User: A histidine sits on a helix beside the cysteine-rich loops of my target, an E3 ubiquitin-protein ligase, and a 73-residue minibinder is modelled against it.

Target: VADEYLLGASPARKEGDGKDDQCCICMSEFTNKEQLKCKHAFCKDCLQMVVQHSGPICPICKDVFGVVKGNQPEGTMRWRKHNYADLPGFPGCGHIEITYNIPEGKQKDNHPNPGEQYSGTTRTAYLPDNKEGNEVLHLLKKAFDQKLIFTVGTSMTTGLKNAVTWNDIHHKTSMTGGPERFGYPDETYLSRVKEELKAKGIE

Starting binder: QEELDEEYIRRLRFIRRLLRRLFRLIRRLYRHGGDENSRRDRRRIRKNARIIIFLLREFIEKMRRRRRNRENQ

Predicted starting complex, target first:
Amino acid sequence: VADEYLLGASPARKEGDGKDDQCCICMSEFTNKEQLKCKHAFCKDCLQMVVQHSGPICPICKDVFGVVKGNQPEGTMRWRKHNYADLPGFPGCGHIEITYNIPEGKQKDNHPNPGEQYSGTTRTAYLPDNKEGNEVLHLLKKAFDQKLIFTVGTSMTTGLKNAVTWNDIHHKTSMTGGPERFGYPDETYLSRVKEELKAKGIE
Amino acid sequence: QEELDEEYIRRLRFIRRLLRRLFRLIRRLYRHGGDENSRRDRRRIRKNARIIIFLLREFIEKMRRRRRNRENQ
């Protein structure tokens, strides 16, 4: 019984990590191994199927490893800064008024009904004109350029089919009325929208 | 229309292949449950299941968007 404590490590301590040679998607040995910056690795073909399915997002940890693009139609994003009114919860800084314009057009292959017309929209949104509000403005501009602000679908508000609708990045479309009316005050809105943008790899 | 159906079928076939493999791995785990290798196999099964759940959620969300487009107009 002499040296078992000195020679042996617990079997549970020695096991676990010897299978870095297998893809977690297909559960087989790697074929053309691709390693992401998050260090998770997959077969090239398995990763391509995931990217086609869900975009360039690691299916294990959700790290974004490429540019997330949406299907927003062509349009414009403009903004003006105003000092005549402050948003509730943000005294002394005025506000930023964002105007999005997506004209009507014809649906493409990445829309629900290719070849059919969609109705356009003009939407207005508000941010405080302070440091954090300007940070969010720049992130929203990136998201707009990546086609992530709007999509084509059925309006949840009006039921209108083949319409330009908000995607999944939330905006404050009223200056007042609190969260119930999509307005201010809403103490955590700026942090929440930054997290939504970060989930798309925009930060 | 036919291209959309083919894409759905391709996505479903991909998910089905992954599910069949997951079930085979679970059956092996039950055959050998309680040994030291089963802990390693549980970690692999959990990672694989998380991937399948992620892919299913993305697929369901795409179906919900398309259903809303058809049914709410």

How do they meet?

Advisor: That histidine, target H53, touches binder R11, L55 and F59. Nearby, binder I51 covers target C24, I25, P59 and I60. All structures here, and all verdicts on whether binding rises, falls or holds, are computed rather than measured.

User: As a first step, is F54->Q bad news for binding?

Advisor: Yes, predicted binding weakens. The binder's ring rests on target S54, P59 and K62, and with glutamine no reliable pose emerges. A polar amide probably covers the proline poorly.

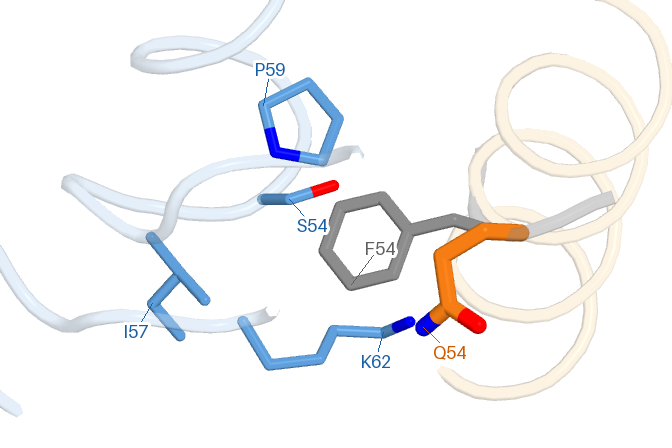
F54->Q overlaid on the earlier pose, with the old side chain gray, the new one orange, and target S54, I57, P59 and K62 blue. The close-ups each come from a single predicted structure, whose polar contacts are dashed; the discussion ignores those that don't recur across predictions.

User: Does L18->F + K62->M make the binder stick better?

Advisor: No, it is predicted to bind worse. Binder L18 touches target I25, while binder K62 has no steady partner. The variant cannot be placed with confidence, and neither substitution can be singled out.

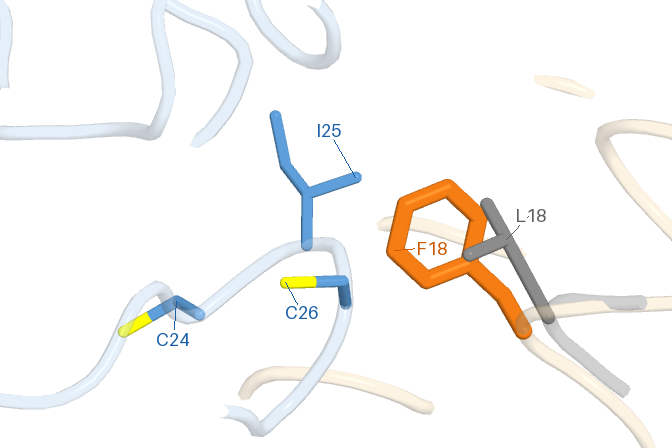
L18->F overlaid on the earlier pose, beside target C24, I25 and C26.

User: Is the binder improved by R44->Y?

Advisor: It appears not; modelled binding worsens. The arginine hydrogen-bonds to target Q22 and lies against K19 and M27. Tyrosine removes a positive charge near K19 but leaves the pose uncertain, so its rigid ring may fit badly.

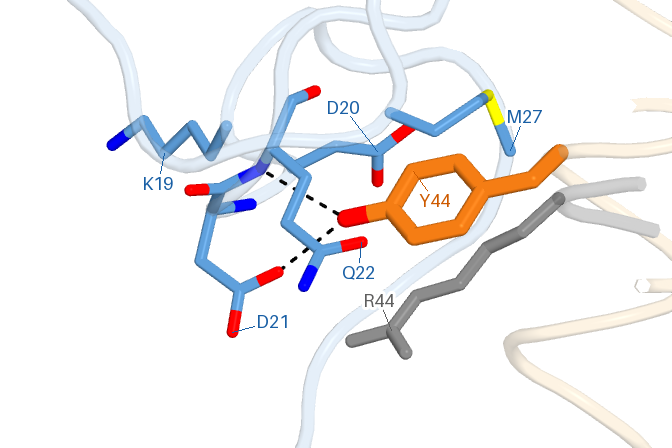
R44->Y beside target K19, Q22 and M27.

User: With L18->M + L55->I, is binding tightened or loosened?

Advisor: Loosened, by the prediction. Binder L18 meets target I25, and L55 meets target H53 through packing and a backbone hydrogen bond. The variant has no dependable pose to explain the loss.

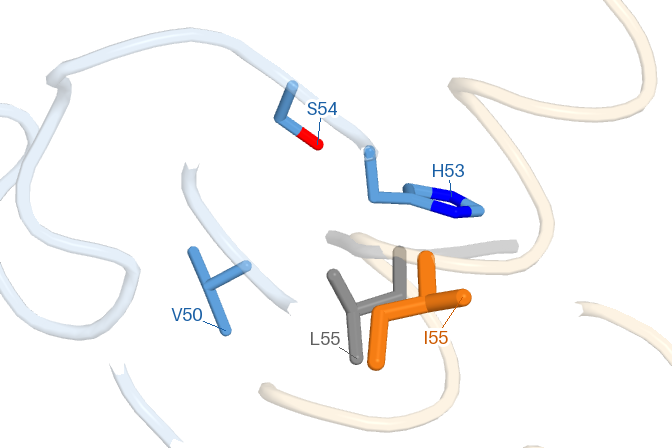
L55->I overlaid on the earlier pose, near target V50, H53 and S54.

User: Is R11->K + K47->L bad news?

Advisor: No, predicted binding improves, making this the running best. Binder K11 still holds target H53, though arginine's bond to the Q52 backbone is gone. Binder L47 keeps the contact with target C24, which plausibly suits a nonpolar neighbour. The pose also shifts, bringing binder R65 to target H170 and binder N72 to target T173, so the credit is hard to divide.

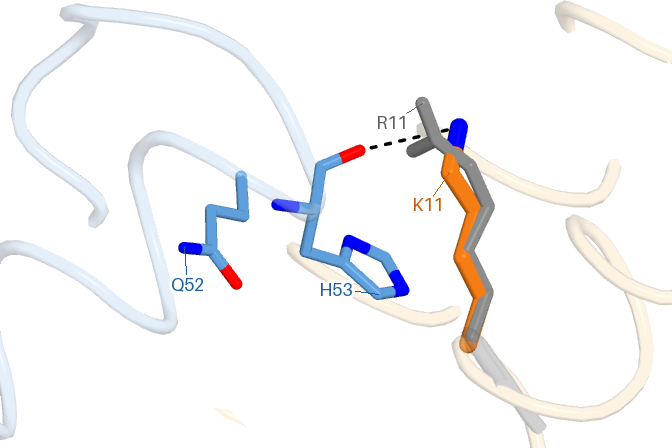
R11->K near target Q52 and H53, with the old binder overlaid on the new pose.

User: Does E36->L + F54->L give a better grip?

Advisor: No, computed binding is far worse, with no trustworthy pose. Binder E36 sits near the like-charged target E15, and F54 spans target S54, I57, P59 and K62. Losing the ring is the likelier cause, given the first step.

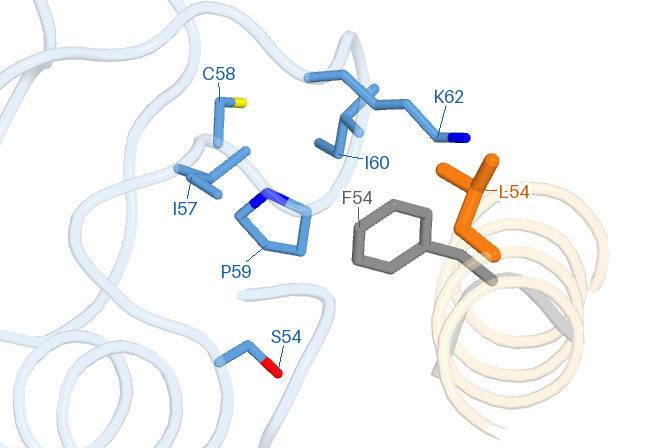
F54->L among target S54, I57, P59 and K62.

User: Is Q1->E + N48->S an improvement?

Advisor: Apparently not; predicted binding falls. Binder Q1 touches target M156, while N48 bonds to the backbone of target C24 and I25 and leans on M27. The variant's placement is uncertain, and either substitution could be responsible.

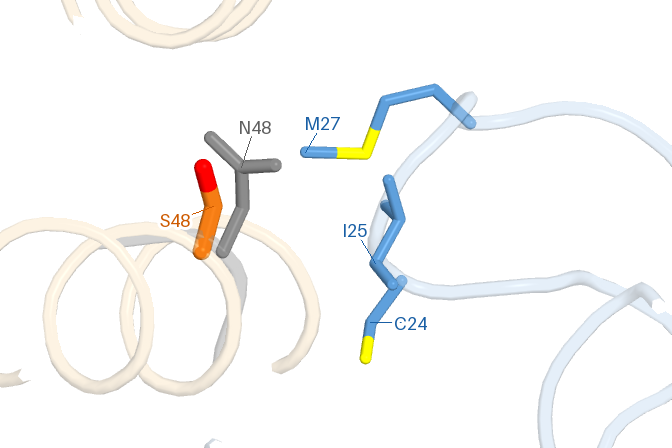
N48->S beside target C24, I25 and M27.

User: Does N37->H tighten or loosen binding?

Advisor: Seemingly neither, in the model. Neither side chain makes steady contact with the target, and the substitution is not kept.

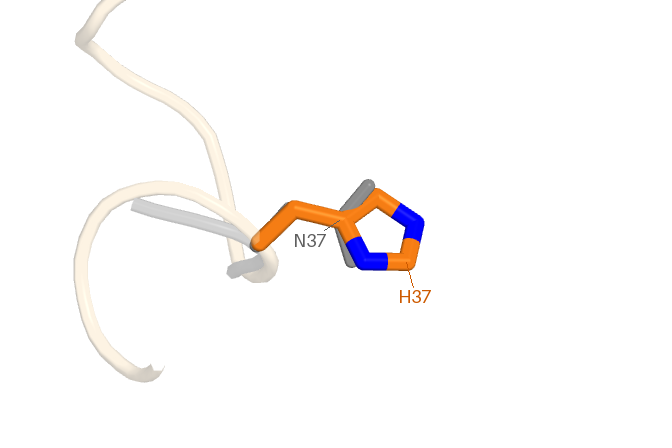
N37->H, with no target residue close enough to draw.

User: Does R44->L + R65->A hurt?

Advisor: No, predicted binding is far better, and both are carried forward. Binder L44 lies against target Q22 and C24, giving up arginine's hydrogen bond to Q22, which binder R40 now supplies. Binder A65 keeps target D168 but leaves H170. Leucine may fit this loop better than arginine or tyrosine, though this step does not isolate it.

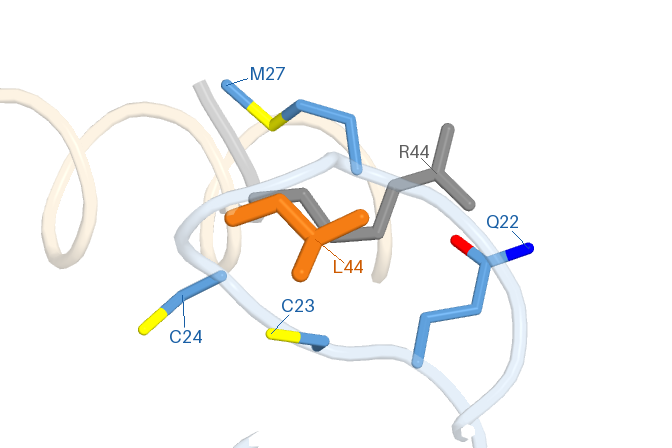
R44->L beside target Q22, C24 and M27.

User: Does R39->A + N48->S make it stick better?

Advisor: Yes, modelled binding improves, giving a new running best. Binder position 39 has no steady contact either way. S48 loses asparagine's bond to the target C24 backbone and only grazes C24 and M27, while binder R50 gains packing on target I60. These contacts explain little, and the same serine appeared earlier in a losing pair.

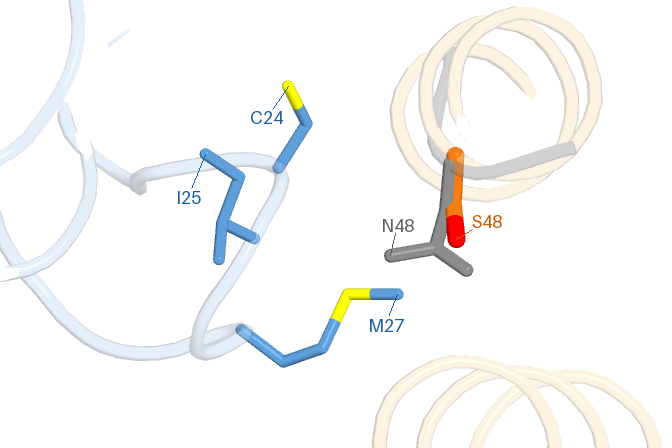
N48->S near target C24, I25 and M27.

User: Is the binder improved by R21->K + N72->S?

Advisor: It appears not; computed binding worsens. Binder K21 still touches target C26 but loses the bond to the I25 backbone. Binder S72 keeps target F182 but drops the hydrogen bonds to W166, H171 and T173. Both side chains may be too short.

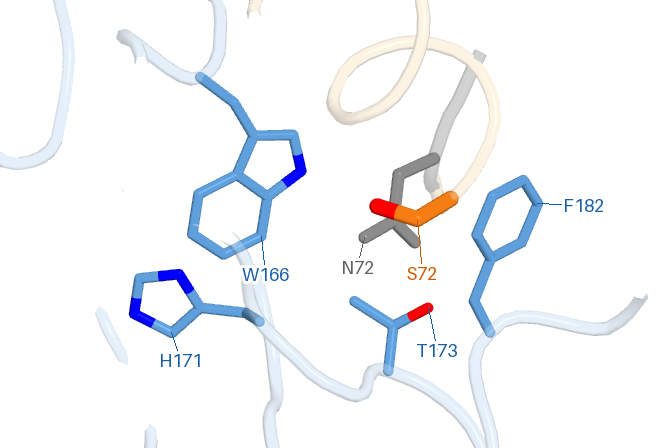
N72->S among target W166, H171, T173 and F182.

User: With R21->F + E36->H, is binding tighter or looser?

Advisor: Much looser, by the prediction. Binder F21 lies on target C26 and M27 but cannot donate arginine's hydrogen bond to the I25 backbone. Binder position 36 has no steady contact before or after, so suspicion falls on that lost bond.

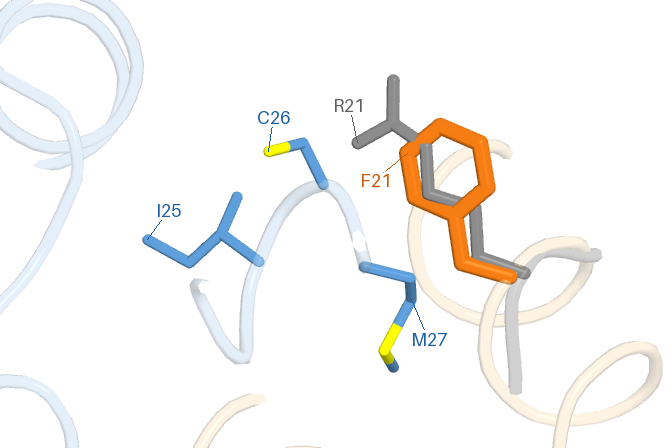
R21->F beside target I25, C26 and M27.

User: Is F54->L + R68->H bad news?

Advisor: Yes, predicted binding drops sharply. Binder L54 reaches only target K62, leaving S54, I57 and P59. Binder H68 touches target H170 and F182 but loses the bond to the P179 backbone. Either loss could matter.

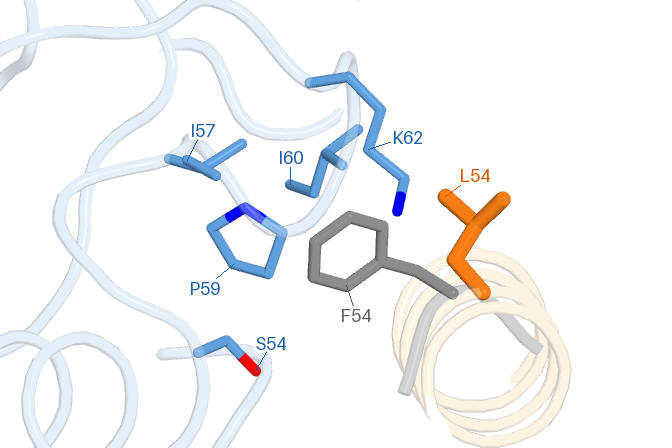
F54->L near target S54, I57, P59 and K62.

User: Does A65->L + N69->E strengthen the hold?

Advisor: No, it is expected to weaken it. Binder position 65 keeps target D168, but E69 trades target W166 and a bond to the N167 backbone for contact with T165. The pose shifts, and binder R68 and N72 lose contacts too. A negative charge may be unwelcome near target D168.

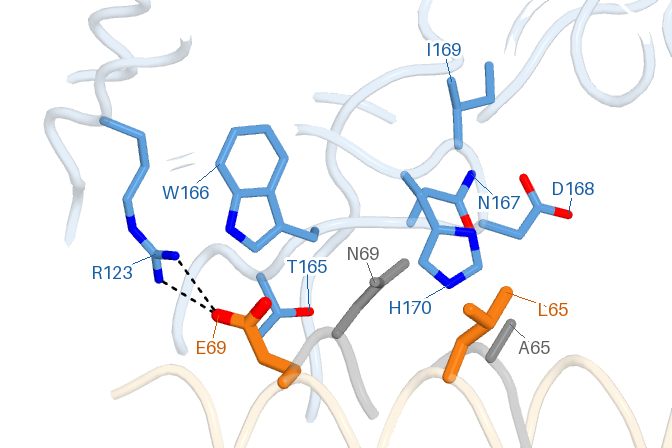
A65->L + N69->E near target T165, W166, N167 and D168.

User: Is the design improved by R40->Q + R50->P?

Advisor: It appears not; modelled binding is far worse. Binder Q40 only brushes target Q22, where arginine packed, and P50 loses both the packing and the backbone bond at target I60. Proline probably also distorts the binder's second helix.

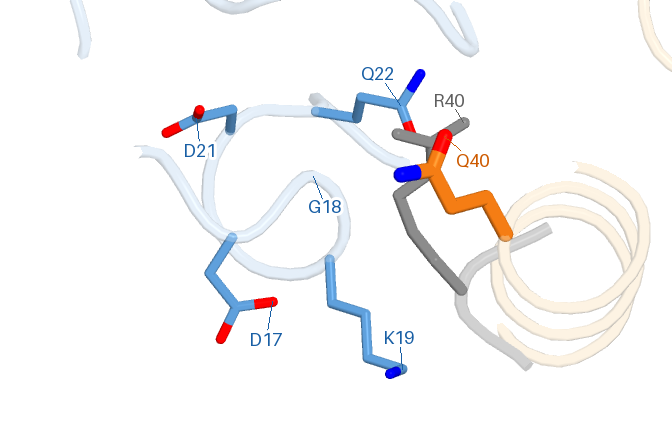
R40->Q beside target G18, K19 and Q22.

User: Does F54->Q + N72->E tighten or loosen it?

Advisor: The prediction is looser binding, in a shifted pose. Binder Q54 retains only target K62. Binder E72 bonds to target W166 and touches F182, but loses H171 and T173. Both patches appear to suffer.

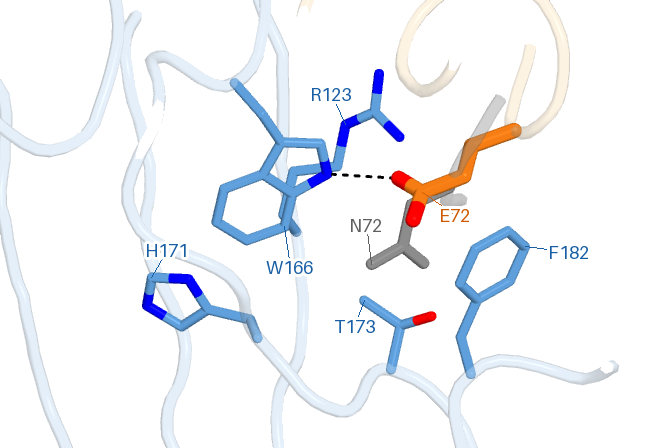
N72->E among target W166, H171, T173 and F182.

User: Is R70->E bad for binding?

Advisor: No, predicted binding improves, and it is kept. Arginine only skims target T154, T157 and T165. Glutamate packs against target S155 and M156 and hydrogen-bonds to S155, T157 and the backbone of M156 and T157. That loop's hydroxyls and amides probably suit a carboxylate. Binder D5 also gains target P112 and T154.

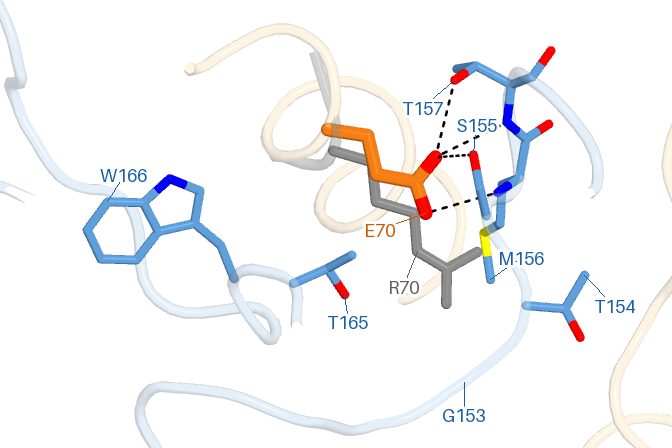
R70->E beside target S155, M156 and T157.

User: Which design is best overall?

Advisor: That one, predicted to bind far better than the start, with a confidently modelled interface. It carries R11->K + R39->A + R44->L + K47->L + N48->S + R65->A + R70->E.

Final binder: QEELDEEYIRKLRFIRRLLRRLFRLIRRLYRHGGDENSARDRRLIRLSARIIIFLLREFIEKMRARRRNEENQ

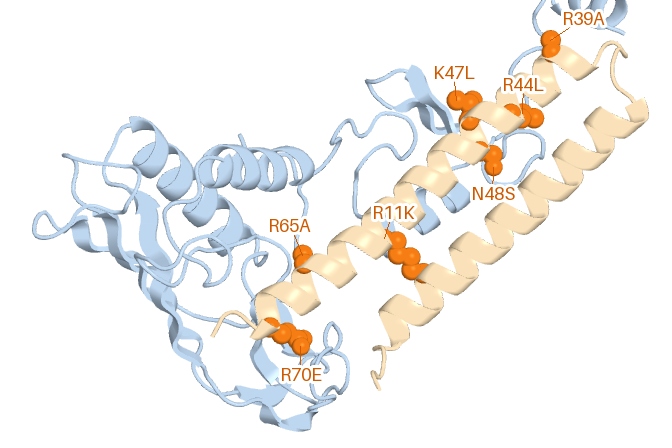
The final complex, with the target pale blue, the binder pale orange, and side chains that differ from the start as orange spheres.

User: What does this target want from a binder?

Advisor: The predictions favor nonpolar cover for the cysteine-rich loops: an aromatic ring at binder 54 over target I57 and P59, and leucines at 44 and 47 against target C24, though each leucine arrived in a pair. Binder F14 and I51 add packing but were never varied, and K11 holds target H53.

Around that core, they favor hydrogen bonds, with binder R21 and R50 reaching the backbone of target I25 and I60. At the second patch, they favor glutamate at binder 70 for the target's S155 to T157 loop, with binder R68, N69 and N72 bonding nearby.

They disfavor glutamine or leucine at binder 54 and tyrosine at 44. On the evidence of paired substitutions, they also argue against proline at 50 and against replacing the hydrogen-bonding residues at 21, 68, 69 and 72.